Designing a minibinder against a DUF5655 domain-containing protein

The target was a DUF5655 domain-containing protein from Bacteroidota, possibly a single domain of it: MDYIAENPRIAHFFAGKSDITKSLFNHFIAEYYKIGHLHLVPTKTMIALATTGDDGPRIAWVSQLGKNFVHVVFPFRQLYPDNLCFTKMGQVPGSNQYNHHFRMYNPEDVNAEVKKFMKLAYKELG

The starting design was a helical minibinder of 63 residues: RTFFQAVYEQADPAQRERLAEIVRLIGEDELDQMMQMSFHIDLDPAEIDAVMQRFVAEARARQ

Predicted complex (target, then binder):
């Protein structure tokens, strides 16, 4: 499925981006749609993944589209330090938000552990 | 104090000018959120400039 083509309001984020990066994004969204329905909501700089509508809870953020990677942040309400998939985790100062950073270079990076956290974000943040 | 404010206070004059340009293009709240979601928020000074150049380029692409 081409979620970029199906969502014209996010298409501008992909101007000048490689086919590799576009494919990684589409794969990540396809895997998320196996868990549940999402709304792909643009901000000025990022793509928010929301449930229940455009104004609904944000369960993840596509924060950077690199030359050969897609960067995703899960804004969990606690740290999950026992993991192999997050390259960075940290508390947003003065808040109960703990950003967990996942950088995807290959489709296989969306593995069982990542899918567990994708489901957890959907359940707990959605 | 936001992430943007913390970065701005540590930035040199050239970096502050780039941050101000980004604020004019996307607004302080969006820049702060983008910094919260950035892979390299706790960067050393040499990496801050590269991240800011990327932010400027991405902000200009949305014009």
């Amino acid at each position: 499925m081409d979620y970029i083509a199906e969502n014209p309001r996010i298409a501008h984020f992909f101007a000048g981006k490689s086919d590799i990066t576009k494919s990684l994004f589409n794969h990540f969204i396809a895997e998320y749609y196996k868990i549940g329905h999402l709304h792909l909501v643009p901000t000025k700089t990022m793509i928010a993944l929301a449930t229940t509508g455009d104004d609904g809870p944000r369960i993840a953020w596509v924060s950077q589209l690199g030359k050969n990677f897609v960067h995703v942040v899960f804004p969990f309400r606690q740290l999950y330090p026992d993991n192999l998939c997050f390259t960075k985790m940290g508390q947003v100062p003065g808040s109960n938000q703990y950003n967990h950073h996942f950088r995807m270079y290959n489709p296989e990076d969306v593995n069982a552990e990542v899918k567990k956290f994708m489901k957890l974000a959907y359940k707990e943040l959605g | 104090r936001t992430f943007f404010q913390a970065v701005y206070e540590q930035a040199d004059p050239a970096q502050r000018e780039r941050l101000a340009e980004i604020v004019r293009l996307i607004g302080e709240d969006e820049l702060d959120q983008m910094m919260q979601m950035s892979f390299h928020i706790d960067l050393d000074p040499a990496e801050i400039d590269a991240v800011m150049q990327r932010f400027v380029a991405e902000a200009r692409a949305r014009q």

Every structure and outcome here was computed, with the predicted interface as the basis for judgment, and none was measured.

The site ran from the target's T43–M46 loop, across strands bearing W61, V73 and N99, to a loop containing V92 and P93. The binder met it mainly through its third helix, with E30 at the first loop and Q33 and M37 against M46 and W61. Each round altered the best design so far, which we call the baseline.

Round 1. We began with M37H, in the binder's third helix, where methionine had rested on the target's M46, W61 and V73. The modeled complex suggested that this substitution loosened binding, and it was dropped. The variant could not be docked with confidence. A polar ring was probably a poor match for that greasy patch.

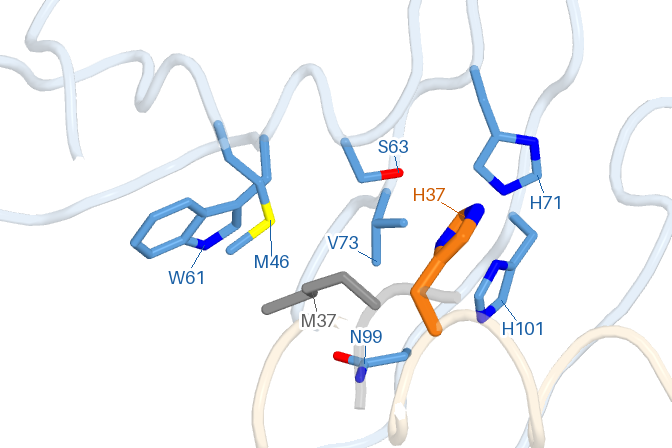
M37H laid onto the earlier pose near target M46, W61 and V73, with the old side chain gray, the new one orange and target residues blue. The close-ups each come from a single predicted structure, whose polar contacts are dashed; some don't hold up in repeat predictions, and the text doesn't count them.

Round 2. R62A shortened a fourth-helix arginine that had touched target F13 and T45 and hydrogen-bonded to the backbone of K44 and T45. This variant was predicted to bind far better and became the baseline. Alanine only grazed the loop, but binder H40 now reached target G90, and both H40 and the M37 backbone bonded to target N99. Removing the bulky arginine may have let the binder settle differently.

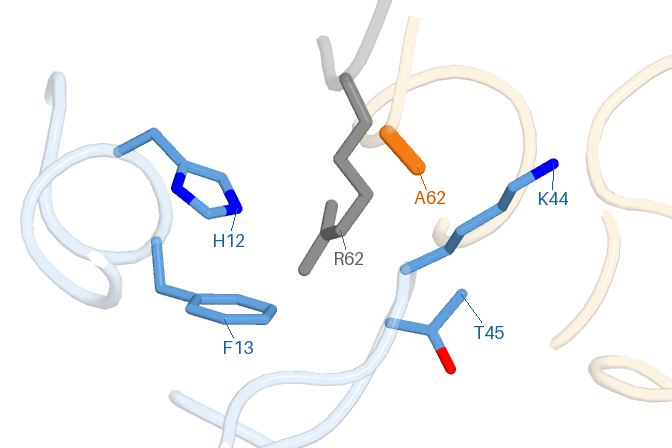
R62A beside target F13, K44 and T45.

Round 3. E30T and E58L came together. Binder E30 had hydrogen-bonded to target T43, T45 and the loop's backbone, while E58, in the fourth helix, had brushed T45, S63 and Q64. With both in place, predicted affinity fell sharply, and neither was kept. No reliable pose emerged. Losing the E30 bonds was a plausible cause, though this round could not separate the two substitutions.

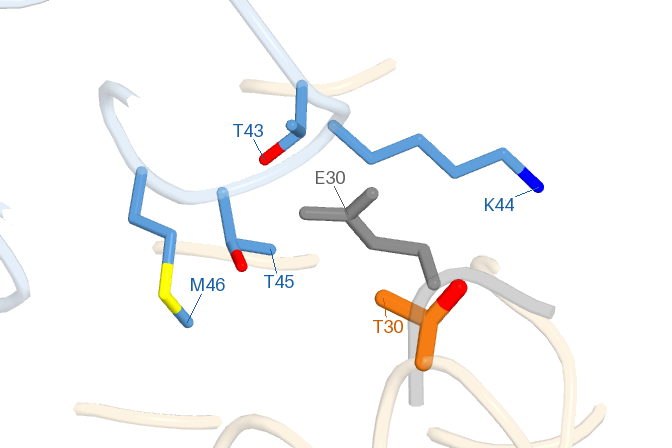
E30T beside target T43, K44 and T45.

Round 4. E58R reversed the charge at that lightly touching position. The model suggested much looser binding, so the baseline stood. Arginine bonded to the backbone of target T45 and S63, but binder M37 and H40 lost their bonds to N99. The new local contacts may have pulled the binder out of position.

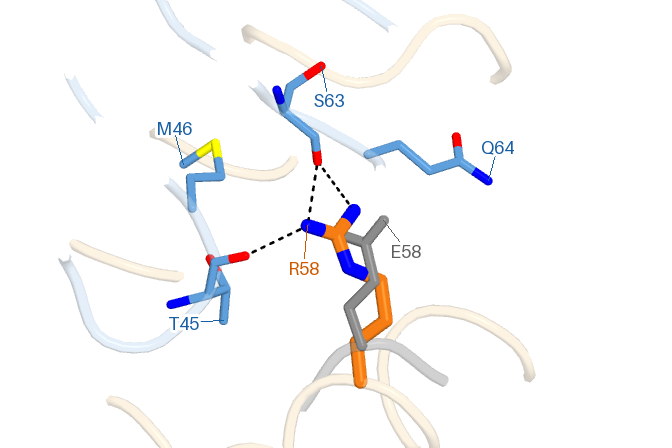
E58R near target T45, S63 and Q64.

Round 5. I41A trimmed a binder loop residue that had lain against target Q91 and P93 and shared a backbone-to-backbone hydrogen bond with Q91. The variant was expected to be less able to bind and was set aside. Alanine held no lasting contact, and the M37 and H40 bonds to target N99 disappeared. Isoleucine's bulk probably kept this loop seated.

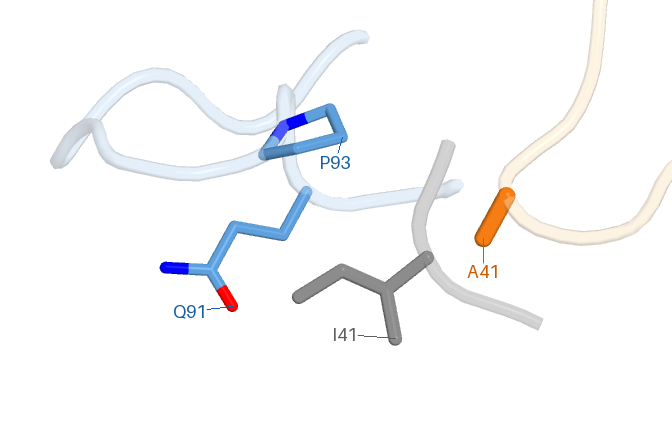
I41A beside target Q91 and P93.

Round 6. I26V was paired with D29E. In the second helix, I26 had touched target T45 and bonded to K44 through its backbone; D29, in the third, had no persistent partner. When both went in, predicted affinity rose, and both were carried forward. Valine kept the bond and leaned on K44 instead, E29 still had no partner, and binder H40 gained contact with target Q91. Neither substitution could be credited alone.

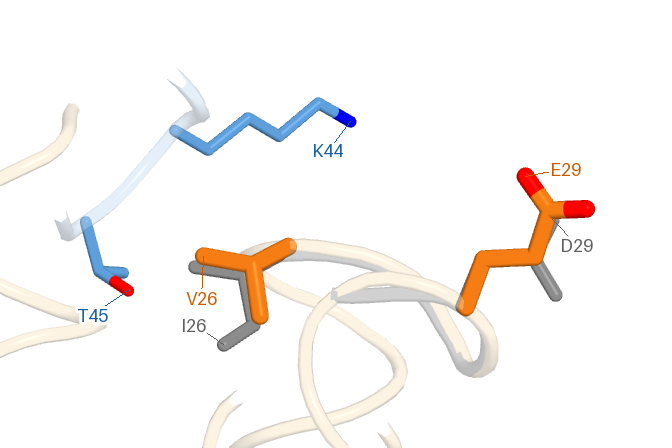
I26V and D29E, with target K44 and T45.

Round 7. E30S shortened the glutamate bonded to the target's T43–T45 stretch. The modeled complex pointed to far weaker binding, and we kept E30. Serine only skimmed K44, and a new salt bridge between binder E47 and target K88 did not compensate. Serine apparently could not replace a carboxylate that accepted several hydrogen bonds at once.

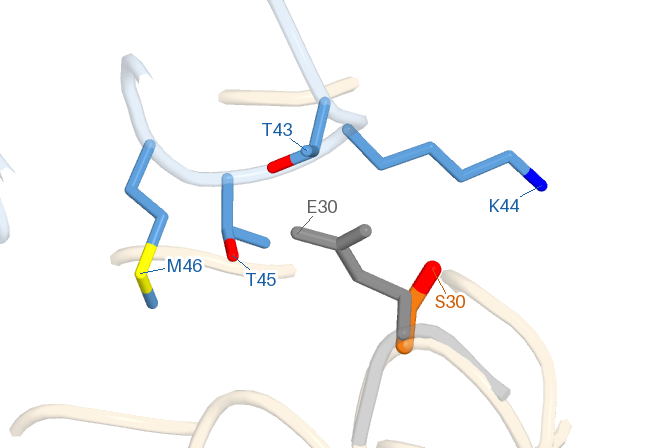
E30S near target T43, K44 and T45.

Round 8. E30L put a hydrocarbon side chain against the same threonine hydroxyls and loop backbone. This variant was predicted to be much less able to bind and was discarded. Its placement was uncertain. Leucine offered similar bulk but no side-chain hydrogen bonds, suggesting that filling the space was not enough.

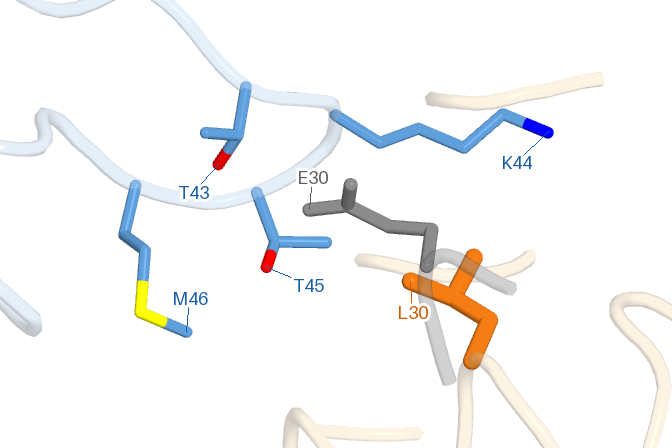
E30L with the target's T43–M46 loop.

Round 9. H40F replaced a binder loop histidine that had touched target K88, G90 and Q91 and hydrogen-bonded to N99 and H101. With phenylalanine there, computed affinity fell, and histidine stayed. The new ring found no stable contact, although neighboring F39 picked up target K88. The position seemed to need histidine's polar nitrogens as well as a ring.

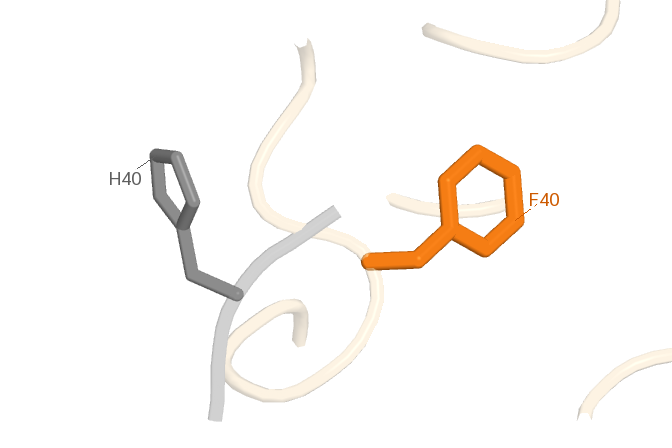
H40F, with the earlier binder laid onto the new pose and no target residue near enough to draw.

Round 10. A62R restored the original arginine where alanine had just grazed target K44 and T45. The model suggested that this loosened binding greatly, so alanine remained. Arginine pressed on target H12, F13, K44 and T45, while the backbone bonds from binder V26 to K44 and from Q36 to Q97 were lost. As round 2 had hinted, bulk here seemed to cost contacts elsewhere.

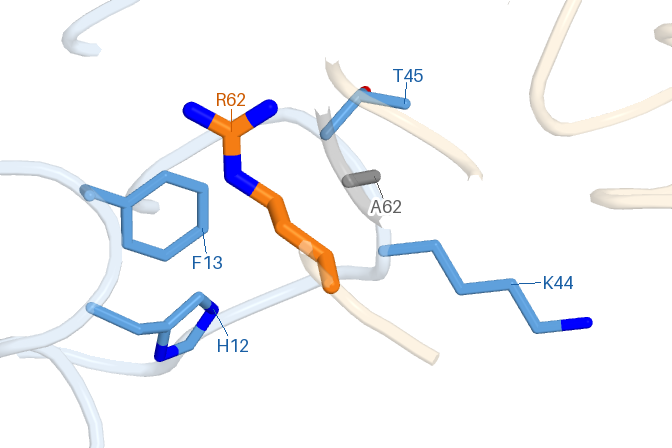
A62R beside target H12, F13, K44 and T45.

Round 11. Q33E charged a third-helix glutamine that had lain on target M46 and W61. The variant was expected to bind far less well and was not kept. The prediction gave no trustworthy pose. Since the two side chains are nearly the same shape, the likely problem was burying a negative charge against nonpolar groups.

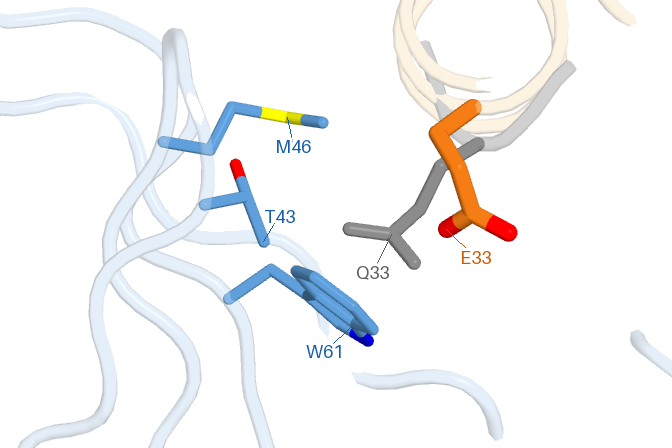
Q33E beside target M46 and W61.

Round 12. S38N came with I41E. Binder S38, in the third helix, had brushed target N99, and I41 had held Q91 and P93. Together they lowered predicted affinity steeply, and both were dropped. N38 just reached target K88, while E41 kept only a faint touch on Q91. Losing isoleucine's packing would fit round 5, but S38N may have contributed.

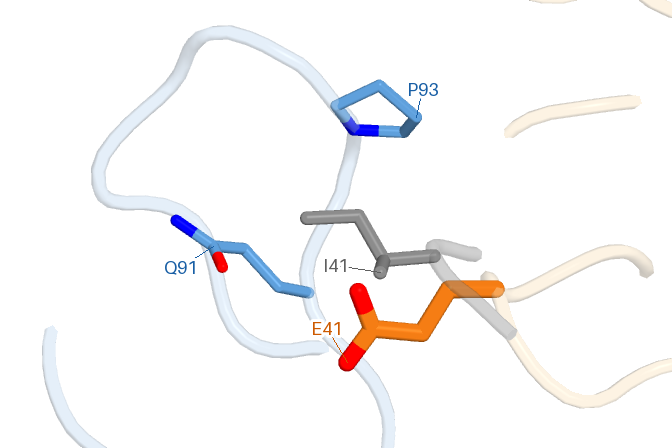
I41E near target Q91 and P93.

Round 13. E30D kept the charge facing target T43, K44 and T45 but removed one carbon. The modeling indicated much weaker binding, and the baseline was unchanged. No dependable pose was found. Taken with serine and leucine, this suggested that the loop needed both a carboxylate and glutamate's reach.

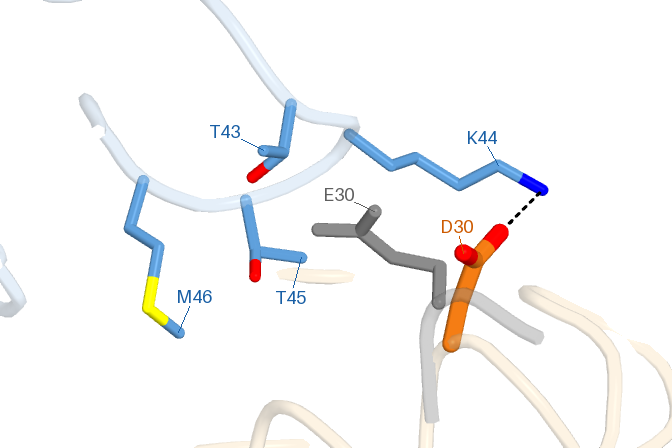
E30D with the target's T43–M46 loop.

Round 14. M37L exchanged the methionine on target M46, W61 and V73 for a branched side chain. This variant was predicted to be better able to bind and became the baseline. Leucine kept all three contacts and the backbone bond to target N99, and added one to H101. Unlike histidine it was nonpolar, and being less flexible than methionine it may have seated the helix more firmly.

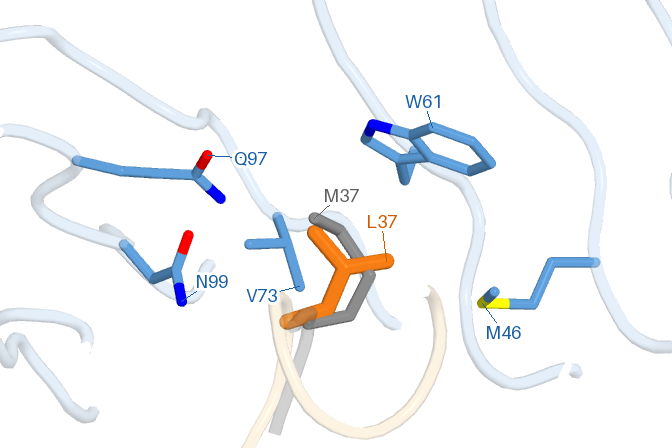
M37L against target M46, W61 and V73.

Round 15. E58M removed the charge from a residue then barely reaching target T45 and Q64. When methionine went in, predicted affinity held about level, so E58 stayed. Methionine settled against T45 and M46 to no evident benefit. The position apparently tolerated a flexible neutral chain, though not arginine.

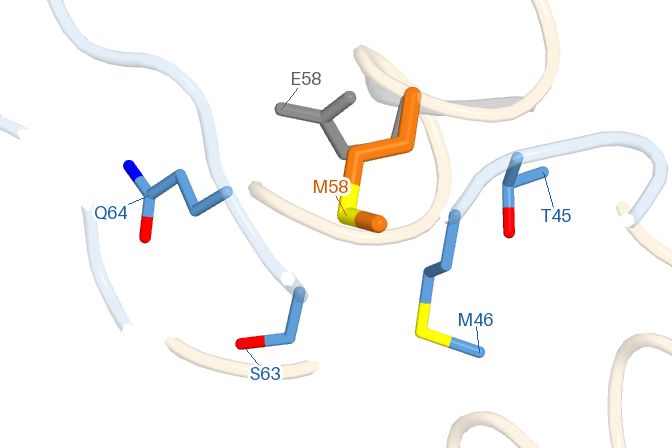
E58M near target T45, M46 and Q64.

Round 16. H40N put a small amide in place of the ring that had spanned target K88, G90, Q91, N99 and H101. The modeled complex suggested a large loss of binding, and we kept histidine. Asparagine touched only G90, and binder L37 lost its bond to H101. Alongside phenylalanine, this implied that neither polarity nor a ring sufficed alone.

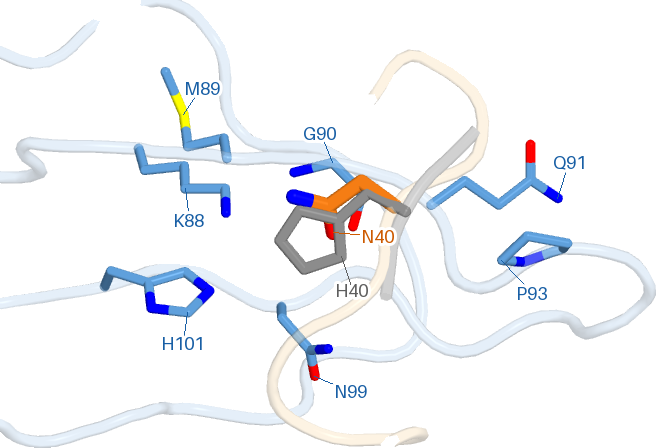
H40N among target K88, G90, Q91, N99 and H101.

Round 17. F3L replaced a first-helix phenylalanine that had rested on target P93. The variant was expected to bind better and was adopted. Leucine rested on the same proline, so the contacts did not explain the gain.

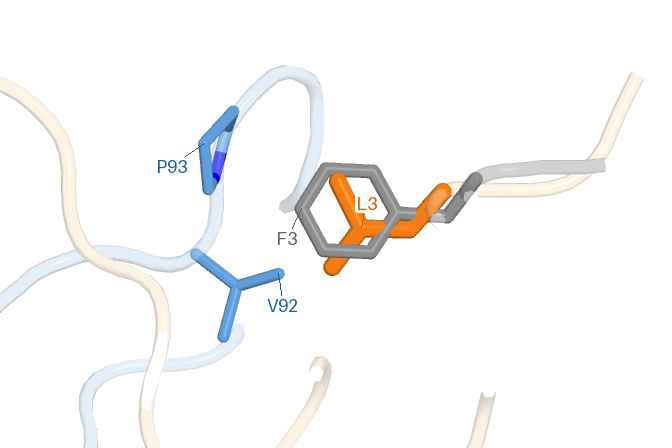
F3L beside target V92 and P93.

That was the best design overall, carrying F3L, I26V, D29E, M37L and R62A. It was predicted to bind far better than the starting design, with a confidently modeled interface: RTLFQAVYEQADPAQRERLAEIVRLVGEEELDQMMQLSFHIDLDPAEIDAVMQRFVAEARAAQ

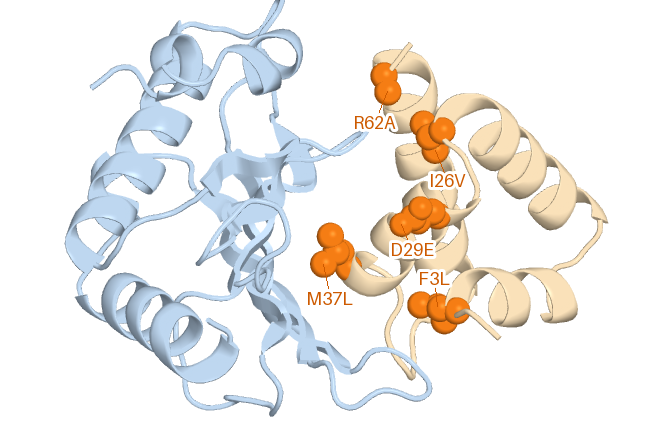
The final complex, with the target pale blue, the binder pale orange and side chains that differ from the start as orange spheres.

So what did this target want? The predictions favored glutamate at binder position 30, bonded to the target's T43–T45 loop, and neutral glutamine at 33 with leucine at 37 on the nonpolar patch around M46 and W61. They favored histidine at 40 against target K88, G90 and Q91, and isoleucine at 41 against Q91 and P93, with the backbone of binder residues 36 and 37 bonding to Q97, N99 and H101. At the edges they preferred leucine at 3, alanine at 62, and V26 with E29, tested only as a pair.

They disfavored shortening or neutralizing E30, a negative charge at 33, a polar ring at 37, replacing H40, trimming I41, and arginine at 58 or 62, where added local contacts came at the expense of others across the interface.